Client: How does an antibody grip a patch where leucines and aromatic rings lie among glutamates and exposed backbone? My target is a DUF4250 domain-containing protein from a Bacteroidales bacterium.

Target sequence: MKTKDDAYAAFERLMNEKEIFRDETLSFEDICAEAGADPEELEKRLIAELGYRGEELVSAYRRIEKVP

Starting Fv, numbered sequentially along each chain: VH: EVQLVESGGGLVQPGGSLRLSCAASGFTIRGQFLHWVRQAPGKGLEWVAYIFPKIGLTYYADSVKGRFTISADTSKNTAYLQMNSLRAEDTAVYYCARNADTGSGHYFAYWGQGTLVTVSS VL: DIQMTQSPSSLSASVGDRVTITCRASQSIDDNLAWYQQKPGKAPKLLIYSASTLQSGVPSRFSGSRSGTDFTLTISSLQPEDFATYYCQQYFIMPLTFGQGTKVEIK

Here is the predicted structure of the unmutated complex.
């Protein structure tokens, strides 16, 4: 079975290392496209592993990083 | 070596508040998921909440949502559980736990020794 | 939410016995299941993750297996130090859930 990590790892790197969430013109789907991820499949995994929908997760990143 | 040390437990009246701490050493909490898991006396384990401190991402069990708040102070390498509107059924030993690695599933290779919270009149 | 049902709730066995504990998930969780051992007054200790992978430092008499949504922890030859309560835990979807536990008593 192909690991589910390839798309998740790419998305995680974009969010955590490249901080792509700072570009507020990008939607969750746009970030998925940059990661090479299917947005529907990635969102199912995010809900399962974190409890967040894709846009909720992006919004959470943006909200917290704006506070400082 | 990874260590987690809980503190802040004690006796509190129903409706009261208490703040638990989980002091971490041997790793930096910023990049790890930290969890609270509780165990009522003579009962099983119940997952309570997680935090991913880098961005403050949190998730809560329905039984505590709205009453408990998990937070972190990365400068002190410590996570917290603020418990408000406490009920008798919140009486438990509260454990802090960490995933084996970031990116692995949410199973817990590291546990603290727990801190007891007793909610009683 | 995924419910995890353990059986039996308790058992008594002699040193050297083969002990089997089962855990059933209320829906598919793939291999996202962990087993823990807990002794009185102590934190849980991870034994197995990914249904069948033995955690480092855990004796080889412990093993885990899966058939569909049924998961089994096996102790091939029970030792006196295995007197404990055992829990399964799914980590497939939030919220994380544990089985109710199986207490193993040495006869």
């Amino acid at each position: 079975m192909k690991t589910k990590d390839d798309a998740y790892a790419a998305f995680e790197r974009l969010m955590n290392e490249k901080e792509i969430f700072r570009d507020e013109t990008l939607s969750f789907e746009d970030i998925c496209a940059e990661a090479g991820a299917d947005p529907e499949e990635l969102e199912k995994r995010l809900i399962a592993e974190l409890g967040y929908r894709g846009e909720e997760l992006v919004s959470a990143y943006r909200r917290i990083e704006k506070v400082p | 070596e990874v260590q987690l040390v809980e503190s802040g437990g004690g006796l509190v009246q129903p409706g009261g508040s208490l703040r638990l701490s989980c002091a971490a050493s041997g790793f930096t909490i910023r990049g790890q998921f930290l969890h609270w898991v509780r165990q009522a006396p003579g009962k099983g384990l119940e997952w309570v909440a997680y935090i991913f401190p880098k961005i403050g991402l949190t998730y809560y069990a329905d039984s505590v949502k709205g009453r408990f708040t998990i937070s972190a102070d990365t400068s002190k390498n410590t996570a917290y559980l603020q418990m408000n509107s406490l009920r008798a059924e919140d009486t438990a030993v509260y454990y802090c736990a960490r995933n084996a690695d970031t990116g692995s599933g949410h199973y817990f290779a590291y546990w603290g020794q727990g801190t007891l919270v007793t909610v009683s009149s | 939410d995924i419910q995890m049902t353990q059986s039996p709730s308790s058992l008594s066995a002699s040193v050297g016995d083969r002990v089997t504990i089962t855990c059933r998930a209320s829906q598919s969780i793939d291999d996202n299941l962990a087993w823990y051992q807990q002794k009185p007054g102590k934190a849980p200790k991870l034994l197995i993750y990914s249904a069948s992978t033995l955690q480092s430092g855990v004796p080889s008499r412990f093993s885990g297996s899966r058939s569909g949504t049924d998961f089994t922890l096996t102790i091939s030859s029970l030792q006196p130090e295995d007197f404990a309560t055992y829990y399964c835990q799914q980590y497939f979807i939030m919220p994380l859930t544990f089985g109710q536990g199986t207490k193993v008593e040495i006869k």

Consultant: It must cover nonpolar surface while giving polar groups hydrogen-bond partners. All structures and outcomes here are computed predictions, with no experiment behind them.

Initially, heavy-chain F33, Y50 and L57 gather around target L50. Heavy-chain Y50, heavy-chain H106 and light-chain M94 hydrogen-bond to the target backbone at L50, E49 and A48, respectively.

Client: What does heavy-chain K54Y do in CDR-H2?

Consultant: It is predicted to boost binding and becomes the running best. Lysine hydrogen-bonds to the backbone of target N16; tyrosine instead bonds to target E19 and rests against Y61 and I64. A ring tipped with a hydroxyl probably suits this mixed surface.

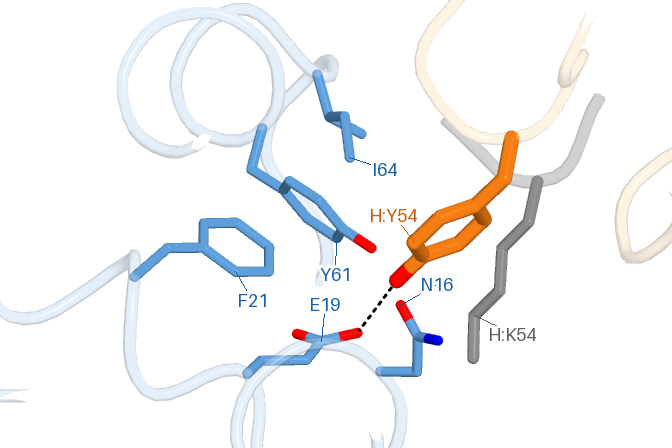
Heavy-chain K54Y near target E19, Y61 and I64, with the old side chain gray, the new orange and target residues blue. Throughout, dashed lines are the polar contacts of just the one model drawn; the text goes by what most predictions agree on, which may be fewer bonds.

Client: And heavy-chain F108L, in CDR-H3?

Consultant: The mutation is predicted to be tolerated, without gain, and is not kept. Neither side chain makes lasting contact with the target.

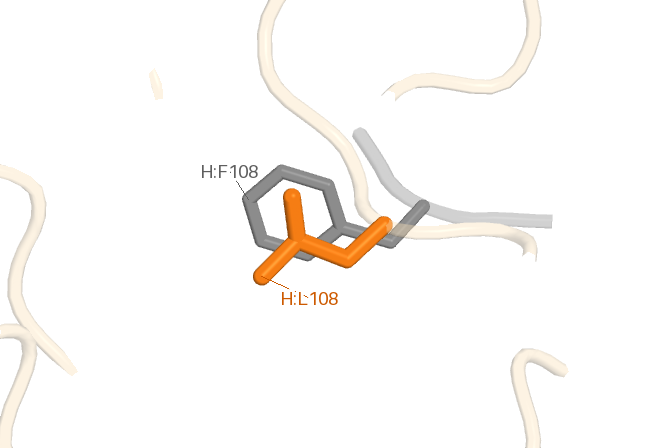
Heavy-chain F108L, with no target residue close enough to draw.

Client: What about heavy-chain S104E in that loop?

Consultant: Predicted binding is about level, so the running best stands. Serine has no stable partner, whereas glutamate reaches target K2. The pose shifts, bringing heavy-chain Y54 against target N16 and heavy-chain T74 against target V67, yet these additions bring no evident benefit.

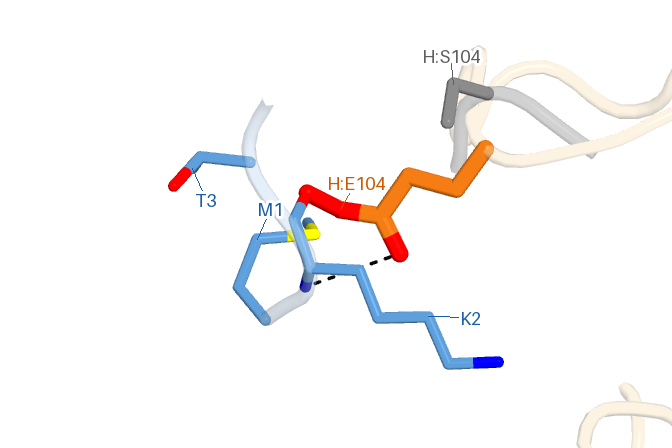
Heavy-chain S104E near target M1, K2 and T3, with the old binder overlaid on the new pose.

Client: Suppose heavy-chain Y50L and L57A accompany light-chain I93K?

Consultant: That mutant is a far poorer predicted binder, with no reliable placement, and is discarded. Previously, heavy-chain Y50 bonds to the target backbone, heavy-chain L57 nestles among target L50, Y52 and L57, and light-chain I93 meets target A48. Losing a hydroxyl and nonpolar bulk may matter, but the mutations' effects cannot be separated.

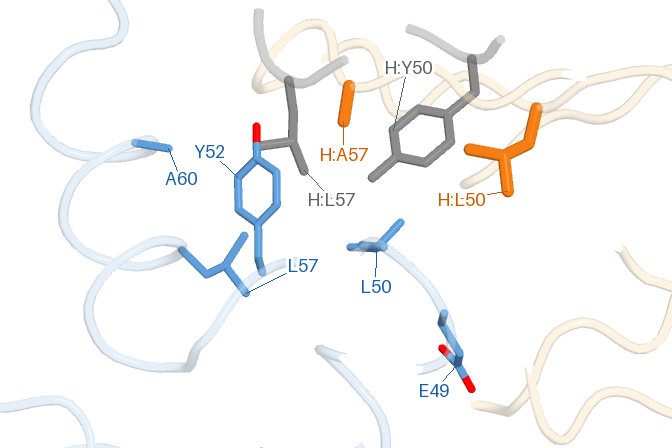
Heavy-chain L57A and Y50L near target L50, Y52 and L57.

Client: How does heavy-chain Y50M fare alone?

Consultant: It is predicted to destabilize the complex severely, so tyrosine stays. The mutant's pose is uncertain. Methionine is hydrophobic but lacks the ring and the hydroxyl that engage target L50, suggesting that one or both are crucial.

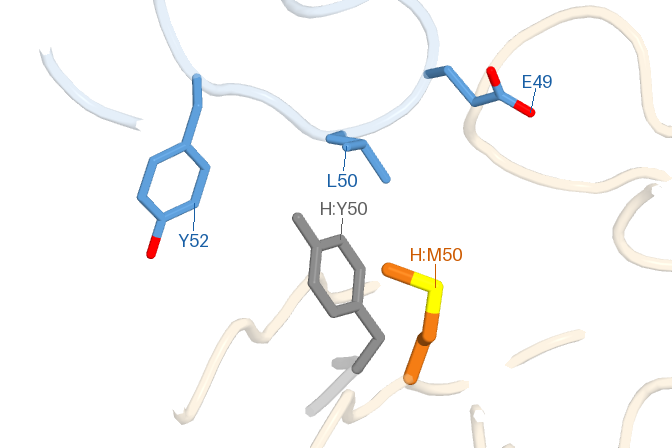
Heavy-chain Y50M near target E49, L50 and Y52.

Client: And heavy-chain L57Y?

Consultant: This underperforms badly in silico and is dropped. Leucine fits among target L50, Y52 and L57, where a larger, rigid ring may be crowded. Without a trustworthy mutant pose, that remains an inference.

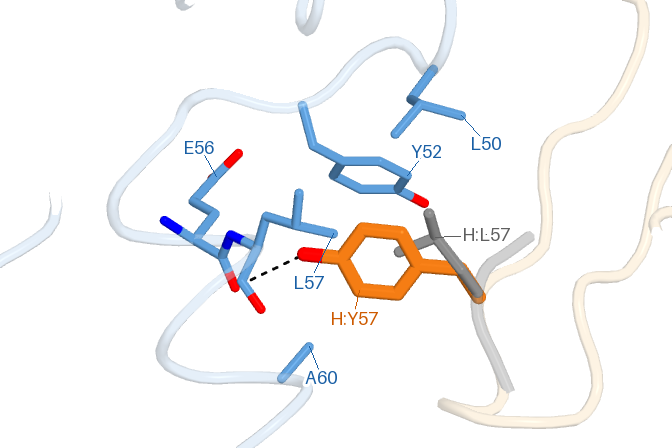
Heavy-chain L57Y near target L50, Y52 and L57.

Client: What happens with light-chain M94I, in CDR-L3?

Consultant: It is predicted to stabilize the complex and joins the running best. The backbone-to-backbone hydrogen bond with target A48 survives, while packing moves from target L50 toward E49. Heavy-chain L57 loosens from target L50, as does light-chain I93 from target A48. Branched isoleucine might steady the loop, but the contacts alone don't explain the gain.

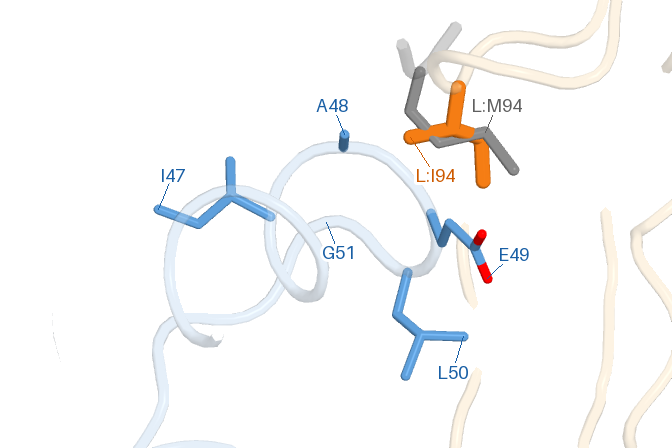
Light-chain M94I near target A48, E49 and L50.

Client: What of heavy-chain F52Y, Y54E and Y59E together?

Consultant: The combination is predicted to be highly damaging and is rejected; no dependable pose emerges. In the running best, these CDR-H2 rings cover target N16, F21, G51, Y61 and I64. Replacing two with glutamate plausibly sacrifices packing and puts negative charge near target E19, although no single mutation can be blamed.

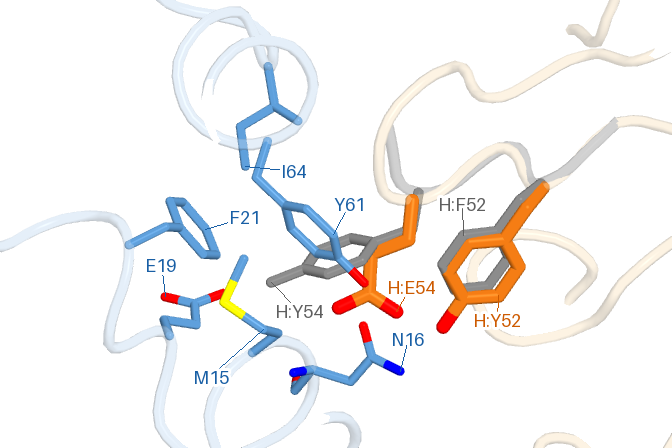
Heavy-chain Y54E and F52Y, overlaid on the earlier pose, near target N16, E19 and Y61.

Client: And heavy-chain F33Y, I55A and T102K, one in each CDR?

Consultant: This mutant outperforms the running best in silico, and all three mutations carry forward. Heavy-chain Y33 leans on target L50 as phenylalanine does. Shrinking heavy-chain I55 preserves contact with target Y61 but gives up A60 and I64. Heavy-chain T102 grazes target E12 and N16, while lysine finds no steady partner.

Meanwhile, heavy-chain Y54 trades packing against target I64 for a hydrogen bond to the N16 backbone. Perhaps its smaller neighbor lets it resettle, but credit belongs to the set.

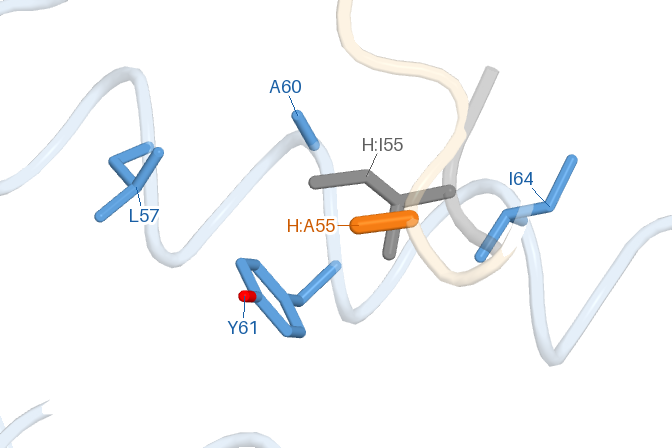
Heavy-chain I55A near target A60, Y61 and I64.

Client: How about light-chain I93E?

Consultant: It is predicted to diminish binding, so isoleucine remains. Glutamate contacts target A48 more fully than isoleucine does, so packing doesn't explain the loss. Bringing a carboxylate near nonpolar A48 and acidic E49 could be costly.

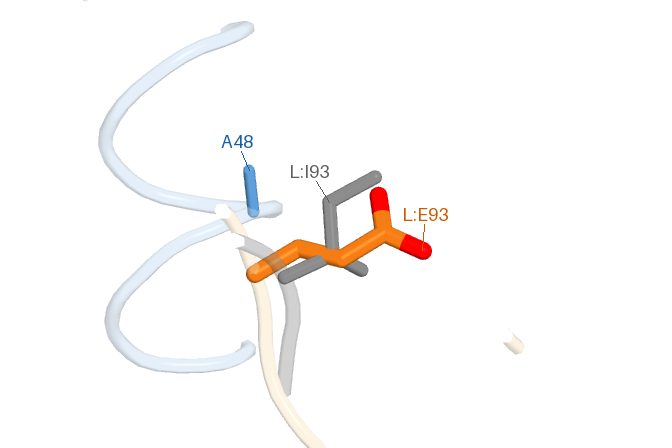
Light-chain I93E beside target A48.

Client: What follows from heavy-chain F52L?

Consultant: A poorer predicted binder, which is set aside. Phenylalanine lies against target N16, whereas leucine only brushes target Y61. The flat ring probably covers the asparagine better.

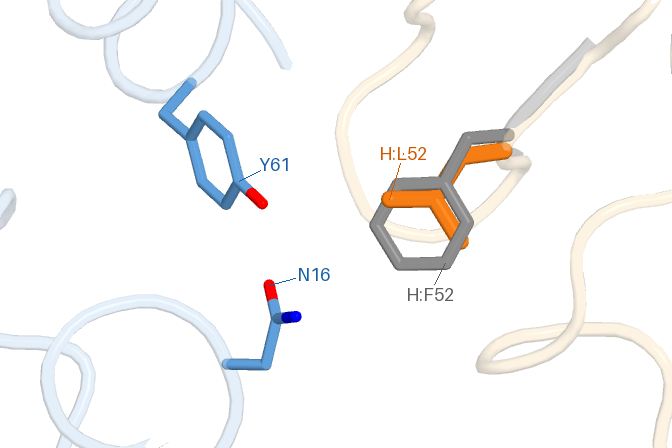
Heavy-chain F52L near target N16 and Y61.

Client: And light-chain F92Y, in CDR-L3?

Consultant: It performs about equally in silico and is not adopted. Either ring merely skims target A48 and E49, apparently leaving the added hydroxyl little to do.

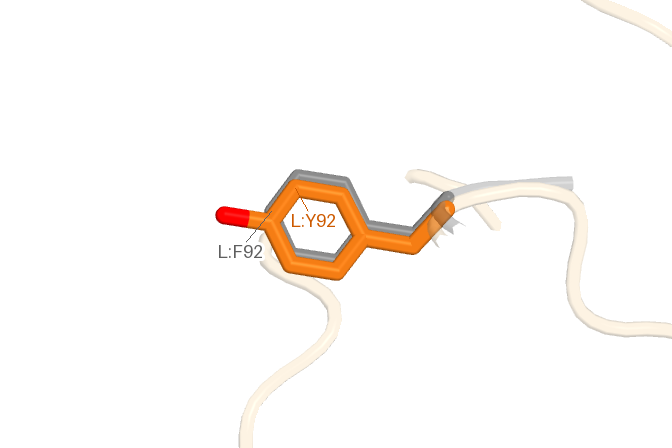
Light-chain F92Y, with no target residue within drawing range.

Client: What does heavy-chain P53M do?

Consultant: It underperforms in silico, leaving the running best unchanged. Proline has no persistent target contact; methionine grazes target I64, and light-chain F92 gains contact with target R45. Those changes don't account for the decline, but proline may help hold CDR-H2 in shape.

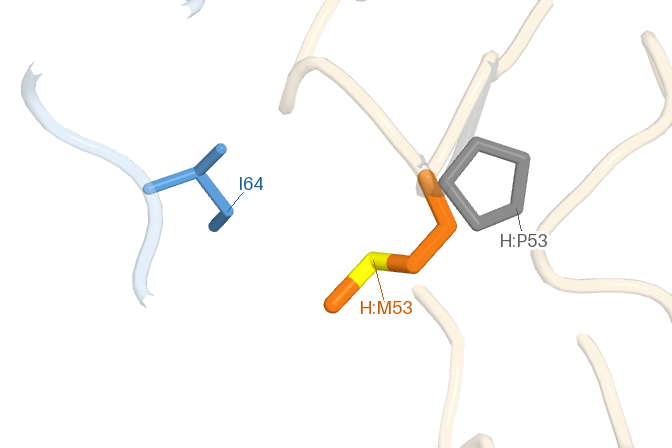
Heavy-chain P53M near target I64.

Client: How does heavy-chain Y59Q compare?

Consultant: It is predicted to be neutral and is not retained. Glutamine keeps tyrosine's contact with target G51 and adds a hydrogen bond to its backbone. However, heavy-chain H106 loses its bond to target E49, possibly cancelling the benefit.

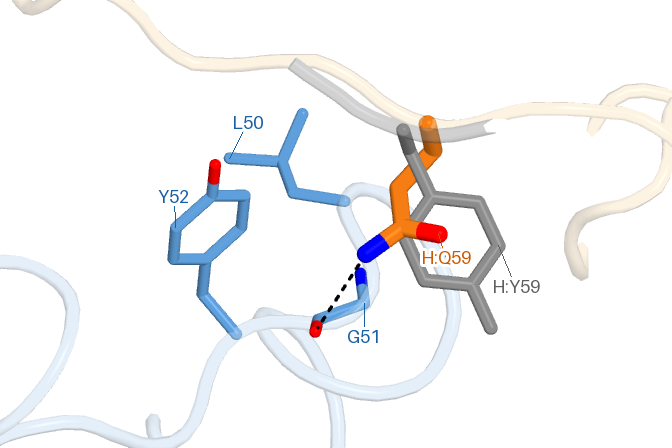
Heavy-chain Y59Q near target L50, G51 and Y52.

Client: And heavy-chain Y59W with light-chain I93V and I94V?

Consultant: Together they are predicted to be tolerated, without displacing the running best. Tryptophan still covers target G51, light-chain V93 sits more snugly against target A48, and light-chain V94 keeps the backbone bond and target E49 contact while losing target L50. Similar chemistry seems to preserve a similar fit.

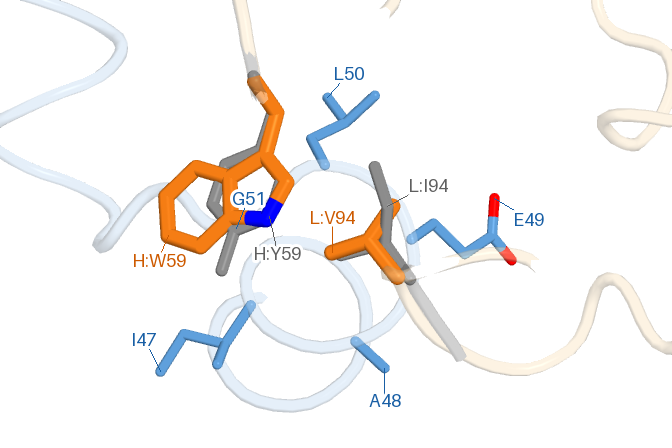
Light-chain I94V and heavy-chain Y59W near target A48, E49 and G51.

Client: Which design is best overall?

Consultant: The one carrying heavy-chain F33Y, K54Y, I55A and T102K with light-chain M94I. It is a far better predicted binder than the start, with a confidently modelled interface.

Final sequence: VH: EVQLVESGGGLVQPGGSLRLSCAASGFTIRGQYLHWVRQAPGKGLEWVAYIFPYAGLTYYADSVKGRFTISADTSKNTAYLQMNSLRAEDTAVYYCARNADKGSGHYFAYWGQGTLVTVSS VL: DIQMTQSPSSLSASVGDRVTITCRASQSIDDNLAWYQQKPGKAPKLLIYSASTLQSGVPSRFSGSRSGTDFTLTISSLQPEDFATYYCQQYFIIPLTFGQGTKVEIK

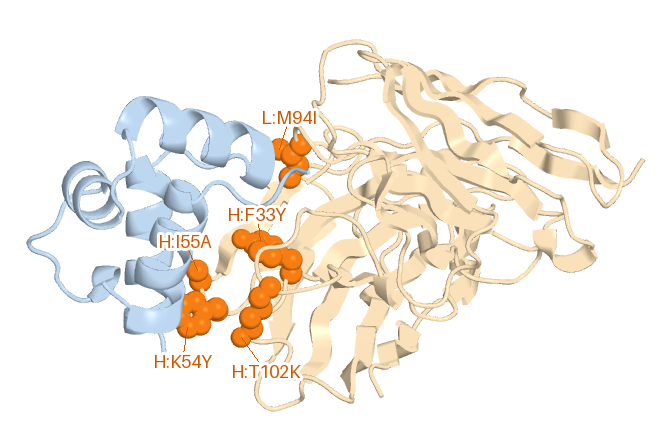
The whole final complex, with the target pale blue, the binder pale orange and mutated side chains as orange spheres.

Client: So what does this target want from a binder?

Consultant: The predictions favor close packing combined with hydrogen bonds to exposed backbone, largely through CDR-H2. Around target L50 and Y52, that means an aromatic ring at heavy-chain 33, tyrosine at 50 and leucine at 57. Around target N16, E19 and Y61, it means heavy-chain F52 and Y54, with P53 between them and alanine sufficient at 55.

Light-chain 94 favors isoleucine over methionine, its backbone bonding to target A48. In the model, heavy-chain T58 and H106 add hydrogen bonds to target Y52 and E49, and heavy-chain R30 forms a salt bridge with target E65. Heavy-chain 59 accepts more variety.

The predictions argue against methionine at heavy-chain 50 or 53, leucine at 52 and tyrosine at 57. They also disfavor glutamate at light-chain 93 and, less certainly, at heavy-chain 54 and 59. Extra contacts alone do not ensure better predicted binding.